Minibinder design against a cyanovirin-N domain-containing protein

The target is a cyanovirin-N domain-containing protein from Nostocales.

Target sequence: MCIIFFVKWYKAAISCETGTVIYHPNNSLATCSLAQNVNVQVSSPATGTSNFPCKANSYIFFNEKGQFNSCELSEEIKIRTGNVVETCEAEYKIRVAFSDQGVLSINCSAY

Starting binder sequence: DLDKELHRKGYSGYILSEDDNGNVLLAVIDKKTGKLPLINVNLKKSDEEIIKEVEKVFEKILKD

This is the structural model for those sequences.
Amino acid sequence: MCIIFFVKWYKAAISCETGTVIYHPNNSLATCSLAQNVNVQVSSPATGTSNFPCKANSYIFFNEKGQFNSCELSEEIKIRTGNVVETCEAEYKIRVAFSDQGVLSINCSAY
Amino acid sequence: DLDKELHRKGYSGYILSEDDNGNVLLAVIDKKTGKLPLINVNLKKSDEEIIKEVEKVFEKILKD
């Protein structure tokens, strides 16, 4: 049995595995284990639109503002920071940080 | 590096929010049990101190 959440920033539905949902104190979704792979689009004036393919049976995380925070990747992606391009491997952790001014940082970690 | 030390202990950590004083909401997965507490920690503390706080939270959960 899956629970579906609509992520307000991206109008995307995510399917959560039963019993894995955890909420922030303000009752926004904090995390769940994904029942299916999902592609999360994140747009920022600094970076444009980025796509994060998140892996099923792994946790996806959101900050208290409902913004995508992190997941484990279902496939490798390329990350652009200014003129630097980095490859983040499938099954690695991707973390996205936002500021009040829309500046986005993207970090890739094997841990 | 906190992520590396958490991984060595069998955990996976995610910083969900951070204030100006280094206070963070840390989501920690225990890969062996699947437990995922959300823990308030301060990143100005050493990695060793933060990991001890994490371990205390898991000890309490296991006793429940």

All structures and changes in binding described here are computational predictions, not measurements.

The first trial makes Tyr14Trp and Leu16Tyr in the binder's first strand. Tyr14 rests against the target's Phe61, Ser70 and Lys93, and Leu16 against its His24 and Phe61. Predicted affinity is much lower than for the starting design, and the model cannot settle on a bound arrangement. Both replacements are larger, so crowding around the target's Phe61 is a plausible cause, though either could be responsible.

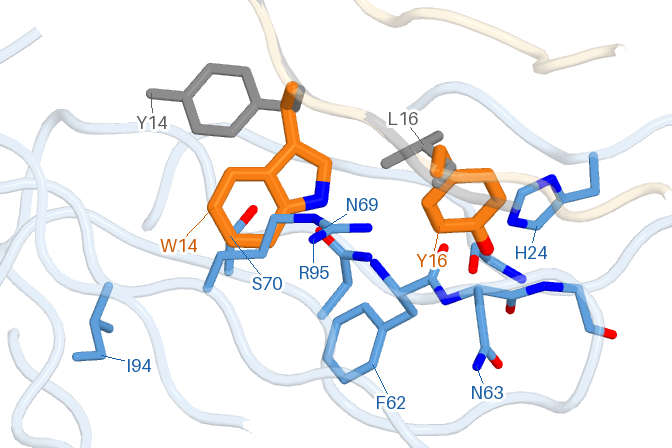
Tyr14Trp and Leu16Tyr are overlaid on the earlier pose near the target's His24, Asn69 and Ser70, with old side chains gray, new ones orange and target residues blue. The close-ups each come from a single predicted structure, whose polar contacts are dashed; the discussion ignores those that don't recur across predictions.

The second trial pairs Ile15Val with Leu38Gly. Ile15, in the first strand, makes backbone hydrogen bonds to the target's Asn69 and Arg95 and leans on Arg95, while Leu38, in the third strand, touches the target's Ile22. The result is a far lower predicted affinity, with no dependable placement of the binder. Both mutations remove nonpolar surface, and glycine may also loosen the strand.

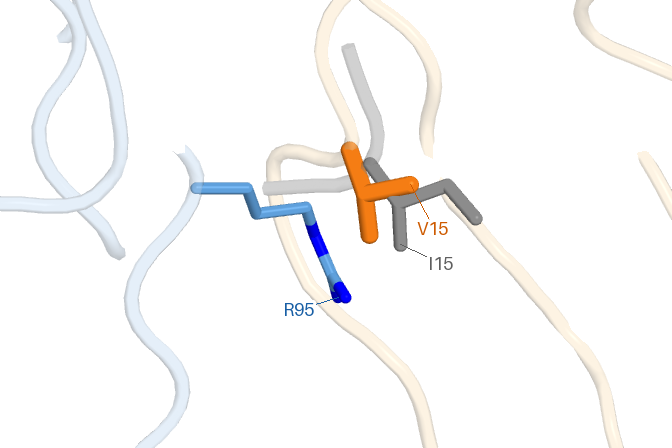
Ile15Val is overlaid on the earlier pose beside the target's Arg95.

The third trial introduces Ser12Arg and Asp64Asn. Ser12, in the first strand, only grazes the target's Lys93 and Tyr111, and Asp64, at the binder's C-terminus, has no lasting contact. Predicted affinity is higher, and this design becomes the running best.

Arg12 forms a salt bridge with the target's Glu72, lies against Glu72 and Tyr111, and hydrogen bonds to the backbone of Glu91, Ala110 and Tyr111. The binder's Tyr14 gains a hydrogen bond to Glu72, while its Leu16 and Leu36 lose touch with the target's His24 and Thr31, respectively. Arginine's reach and positive charge suit a carboxylate with backbone carbonyls nearby. That probably explains the gain, since Asn64 stays off the target, but the mutations are not tested separately.

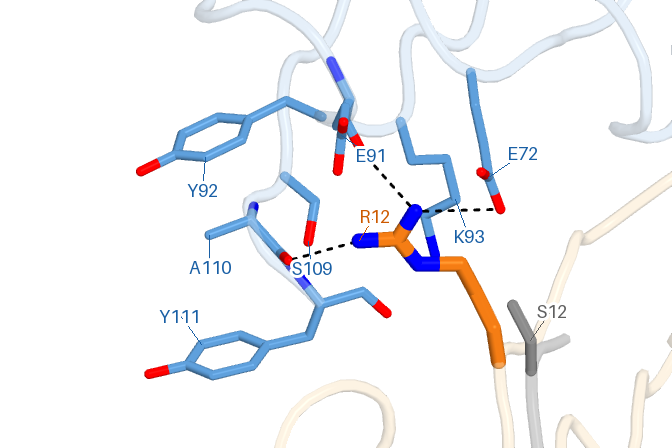
Ser12Arg is shown with the target's Glu72, Glu91, Ala110 and Tyr111.

The fourth trial tries Arg12Gln and Leu16Trp. Arg12 holds the salt bridge and hydrogen bonds just described, and Leu16 sits on the target's Phe61. Against the running best, predicted affinity is much lower, and no reliable complex emerges. Glutamine cannot form the salt bridge, but the starting design docks without one, so the bulk of tryptophan at position 16 is also suspect.

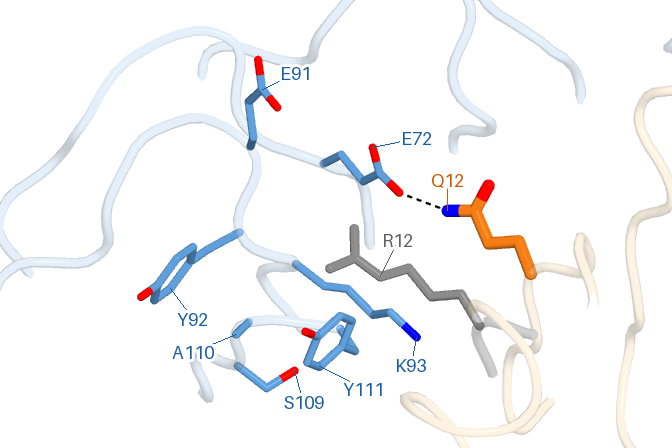
Arg12Gln is shown with the target's Glu72, Ala110 and Tyr111.

The fifth trial combines His7Tyr with Arg12Val. His7, in the first helix, contacts the target's Tyr111, and Arg12 reaches both that residue and Glu72. Predicted affinity comes out lower. Tyr7 still meets Tyr111, but Val12 merely brushes the target's Lys93. The binder's Tyr14 loses its hydrogen bond to Glu72, while Leu16 regains the target's His24. The loss likely comes from position 12, where a short, nonpolar side chain cannot replace arginine's polar contacts.

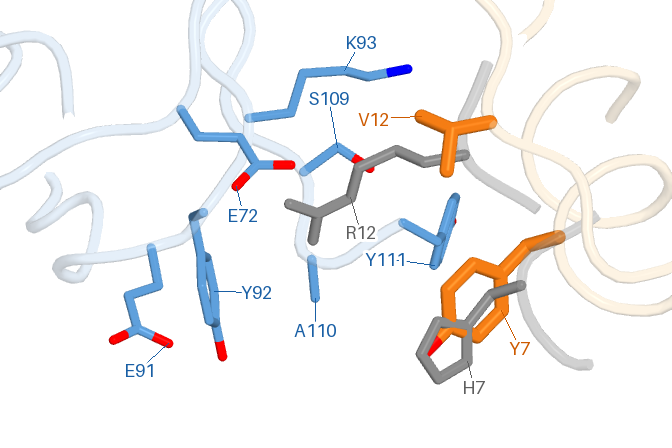
His7Tyr and Arg12Val are shown with the target's Glu72, Lys93 and Tyr111.

The sixth trial makes Ala27Pro and Lys31Arg. Ala27, in the second strand, faces the target's Phe61, whereas Lys31 is a loop residue with no persistent target contact. The pair gives a much lower predicted affinity and an uncertain binding position. Proline is the likelier cause, because it lacks the backbone NH used in strand pairing and could distort the sheet beneath Phe61.

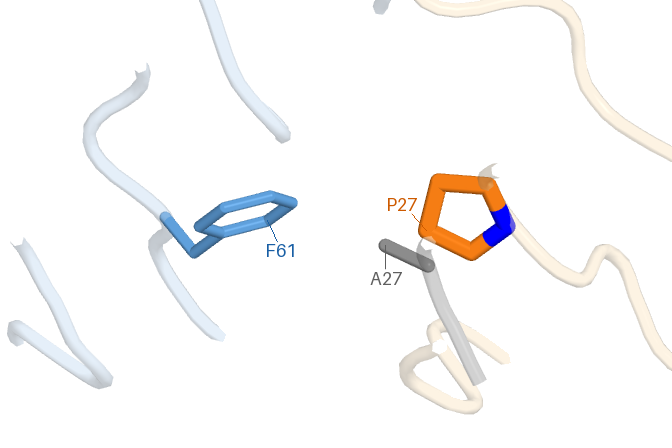
Ala27Pro is shown beside the target's Phe61.

In the seventh trial, the mutations are Tyr14Lys and Leu36Ile. Tyr14 touches the target's Phe61, Ser70 and Lys93 and hydrogen bonds to Glu72. Leu36, in a loop, covers the target's Ile22, Tyr59 and Phe61. Predicted affinity is far lower, and the model finds no convincing fit. Lysine gives up the aromatic ring and brings a positive charge near Lys93, while isoleucine branches closer to the backbone than leucine and may fit the hydrophobic patch poorly.

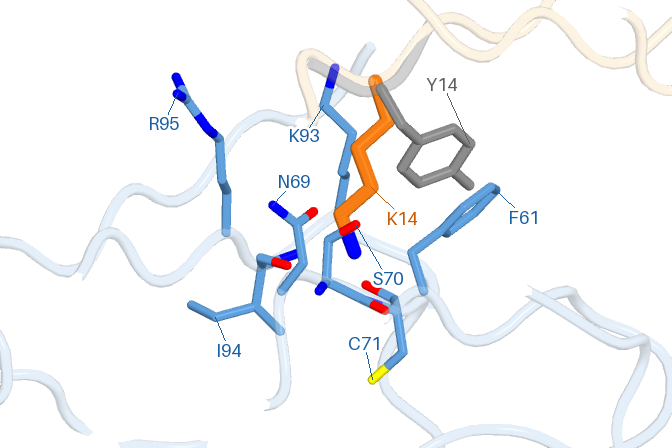
Tyr14Lys is overlaid on the earlier pose near the target's Phe61, Ser70 and Lys93.

The eighth trial changes neighbors in the first strand, with Arg12Leu and Gly13Arg. Arg12 pairs with the target's Glu72, and Gly13 makes a backbone hydrogen bond to its Lys93. The variant has a much lower predicted affinity and cannot be placed with confidence. Leucine forfeits the salt bridge, and a long, positive side chain at position 13 may crowd the backbone contact or repel the target's Lys93 and Arg95.

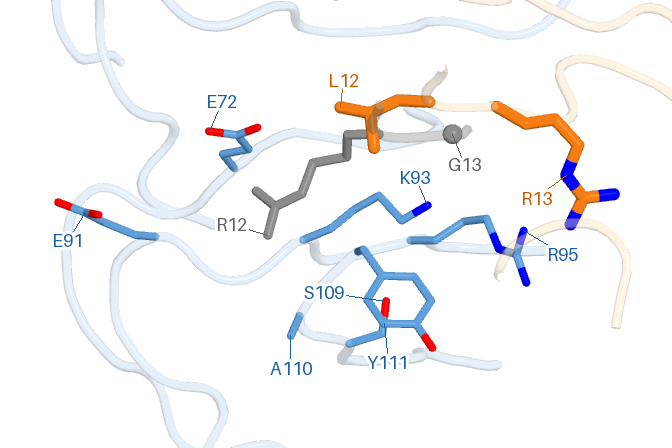
Arg12Leu and Gly13Arg are shown with the target's Glu72, Lys93 and Arg95.

The ninth trial makes Asp3Glu and His7Val in the first helix. In the running best, Asp3 forms a salt bridge with the target's Lys93, and His7 lies against its Tyr111. Predicted affinity is much lower, with no well-defined complex. Glutamate keeps the charge but may misplace it, and valine both removes the ring that meets Tyr111 and is less suited to a helix.

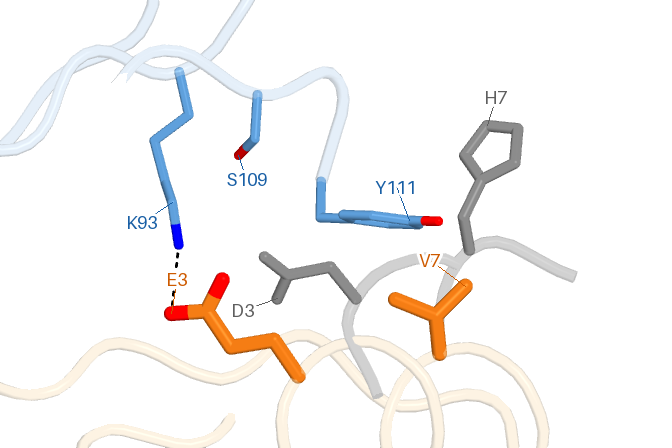
Asp3Glu and His7Val are shown with the target's Lys93 and Tyr111.

The tenth trial joins His7Tyr to Leu36Tyr. His7 contacts the target's Tyr111, and Leu36 its Ile22, Tyr59 and Phe61. Here predicted affinity is far lower, and the docking is unresolved. Because Tyr7 is compatible with a bound complex in the fifth trial, suspicion falls on Tyr36, whose rigid ring and hydroxyl may not fit where leucine sits.

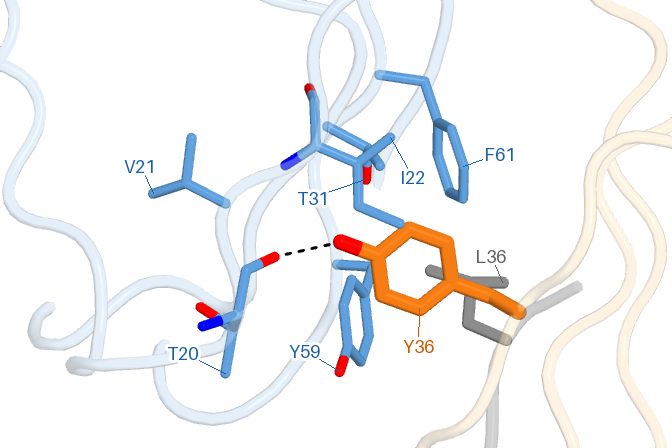
Leu36Tyr is shown with the target's Ile22, Thr31, Tyr59 and Phe61.

The eleventh trial tests Arg12Ser and Tyr14Trp. Both original residues engage the target's Glu72, and Tyr14 also rests on its Phe61, Ser70 and Lys93. The model predicts much lower affinity and offers no trustworthy arrangement. The starting design docks with Ser12, so Trp14 probably does harm beyond the lost salt bridge. Its ring is larger and lacks tyrosine's hydroxyl.

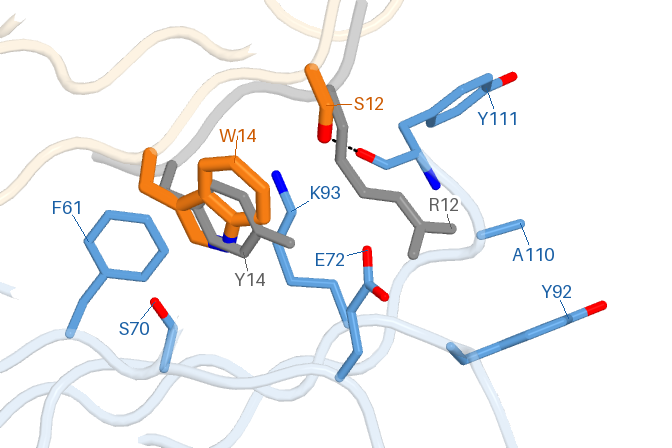
Arg12Ser and Tyr14Trp are shown with the target's Phe61, Glu72 and Lys93.

The twelfth trial makes His7Ala and Ala27Val, at binder positions touching the target's Tyr111 and Phe61, respectively. Predicted affinity is much lower, and the binder's location becomes uncertain. Alanine may be too short to reach Tyr111. Valine generally suits strands, so any harm at position 27 more likely reflects limited room against Phe61.

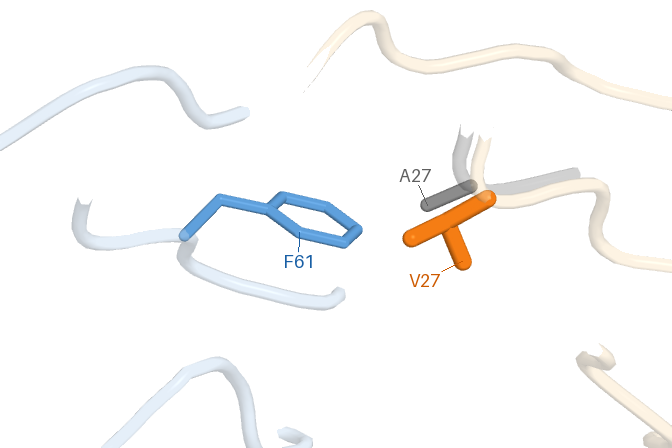
Ala27Val is shown beside the target's Phe61.

The thirteenth trial alters the loop residues with Lys31Glu and Leu36Met. Lys31 makes no regular contact with the target, while Leu36 sits on its Ile22, Tyr59 and Phe61. A far lower predicted affinity follows, without a credible bound structure. Flexible, unbranched methionine may fill the patch less well than leucine, although the charge reversal at position 31 could also matter.

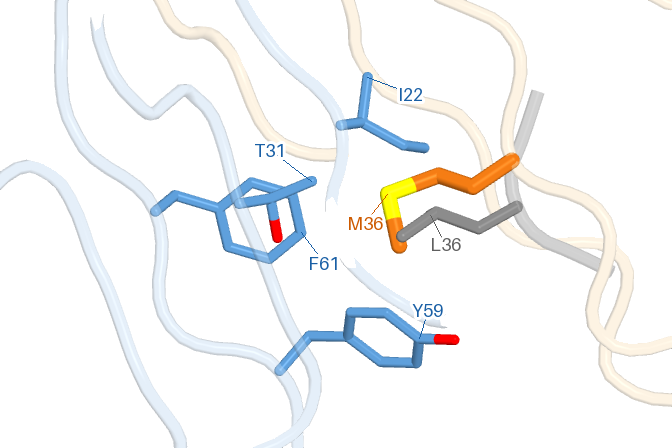
Leu36Met is shown with the target's Ile22, Thr31, Tyr59 and Phe61.

The fourteenth trial introduces Val24Ala in the second strand and Ile39Met in the third. Neither original residue keeps up a contact with the target. Predicted affinity is higher, and both mutations pass into the running best. The new residues also stay clear of the target. Elsewhere, the binder's Leu16 gains a backbone hydrogen bond to the target's Asn69, and Arg12 loses its bond to the backbone of Glu91. A small shift in the binder's sheet is possible, but the contacts do not clearly explain the gain.

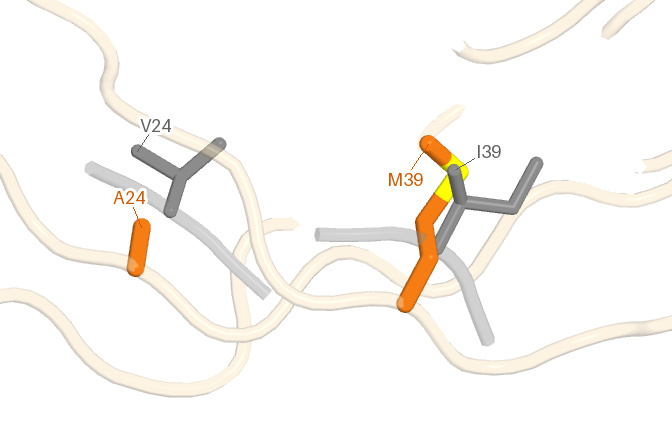
Val24Ala and Ile39Met are shown, with no target residue close enough to be drawn.

The fifteenth trial makes Ile15Phe and Leu16Tyr. Both original residues now form backbone hydrogen bonds to the target's Asn69, with Ile15 also resting on Arg95 and Leu16 on Phe61. Relative to the running best, predicted affinity is much lower, and no reliable docking is found. Adjacent aromatic rings may hold the strand too far from the target for these bonds to form.

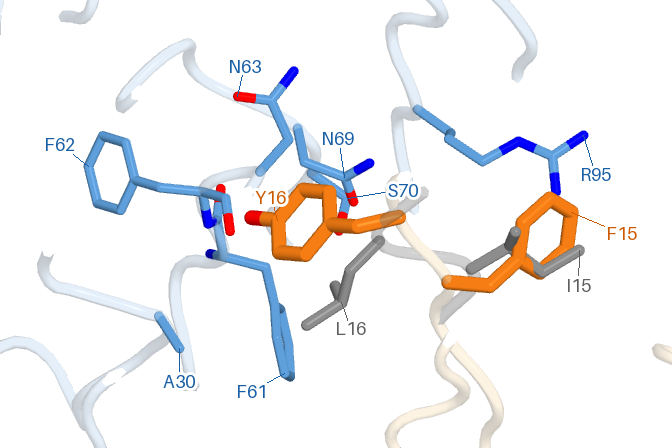
Ile15Phe and Leu16Tyr are overlaid on the earlier pose near the target's Phe61, Asn69 and Arg95.

The sixteenth trial pairs Ile29Leu with Leu36Phe. Ile29, in the second strand, touches the target's Tyr59, and Leu36 at this stage touches Tyr59 and Phe61. Predicted affinity is far lower, with the complex left poorly defined. Both mutations preserve hydrophobic character, which suggests that shape matters on this patch, though their effects cannot be separated.

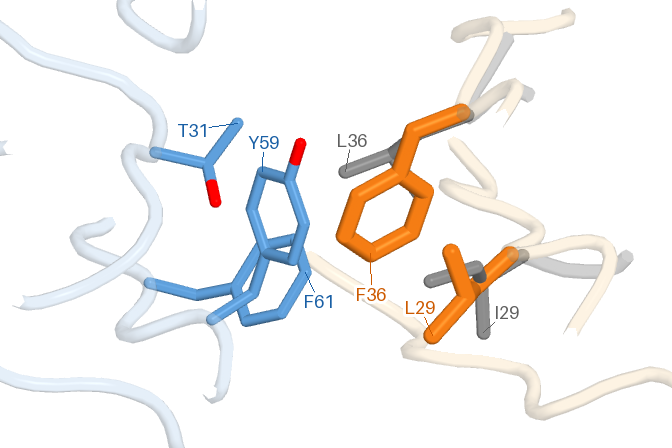
Ile29Leu and Leu36Phe are shown with the target's Thr31, Tyr59 and Phe61.

The seventeenth trial combines His7Tyr with Thr33Ser. His7 lies against the target's Tyr111, and Thr33, in a loop, has no sustained target contact. The design shows higher predicted affinity and becomes the running best. Tyr7 keeps the contact with Tyr111, and Ser33 remains off the interface. The larger ring may cover Tyr111 better, though serine could contribute indirectly. This result also suggests that the losses in the fifth and tenth trials come from the mutations accompanying His7Tyr.

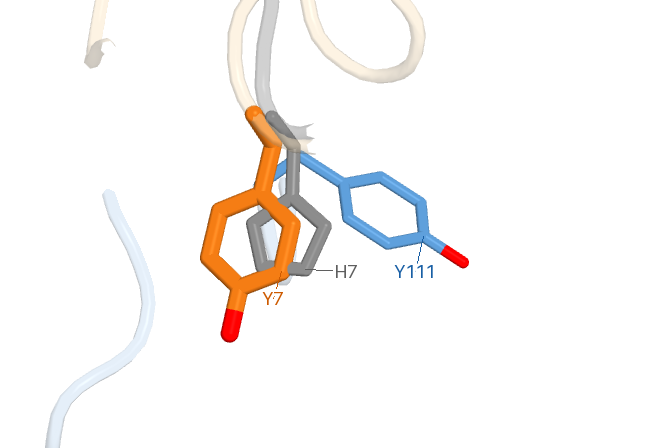
His7Tyr is shown beside the target's Tyr111.

This last design is the best overall, carrying His7Tyr, Ser12Arg, Val24Ala, Thr33Ser, Ile39Met and Asp64Asn. Its predicted affinity is much higher than that of the starting design, and its interface is modelled with confidence.

Final binder sequence: DLDKELYRKGYRGYILSEDDNGNALLAVIDKKSGKLPLMNVNLKKSDEEIIKEVEKVFEKILKN

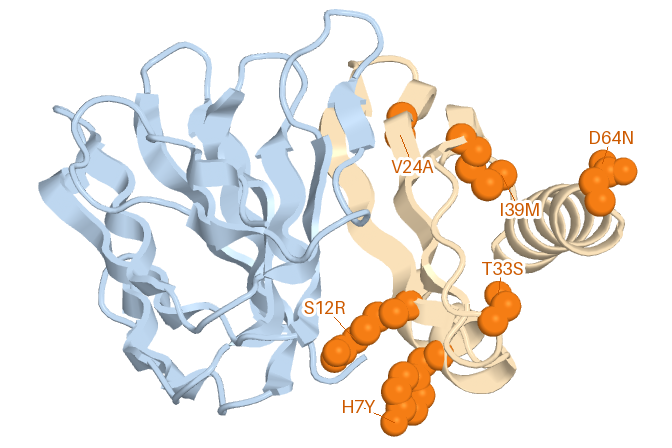
The whole final complex is shown with the target pale blue, the binder pale orange and the side chains that differ from the start as orange spheres.

The predictions favor a binder whose first strand lies close to the target, with Gly13, Ile15 and Leu16 making backbone hydrogen bonds to the target's Lys93, Arg95 and Asn69. Beside this strand, the target's Glu72 is best served by arginine at binder position 12 and tyrosine at 14, whose ring also meets the target's Phe61 and Lys93. From the helix, Asp3 supplies a negative charge for Lys93, while Lys4 and a ring at position 7, tyrosine in the best design, cover the target's Tyr111.

The target's Ile22, Tyr59 and Phe61 appear to want closely fitting aliphatic side chains: leucine at binder positions 16, 36 and 38, alanine at 27 and isoleucine at 29. Every variant that replaces Leu36 has much lower predicted affinity, even with isoleucine or methionine. The predictions also argue against removing Arg12, adding bulk at positions 13 to 16 or 27, and putting proline or glycine into the second and third strands. Since every trial changes a pair of residues, these preferences for individual positions remain inferences.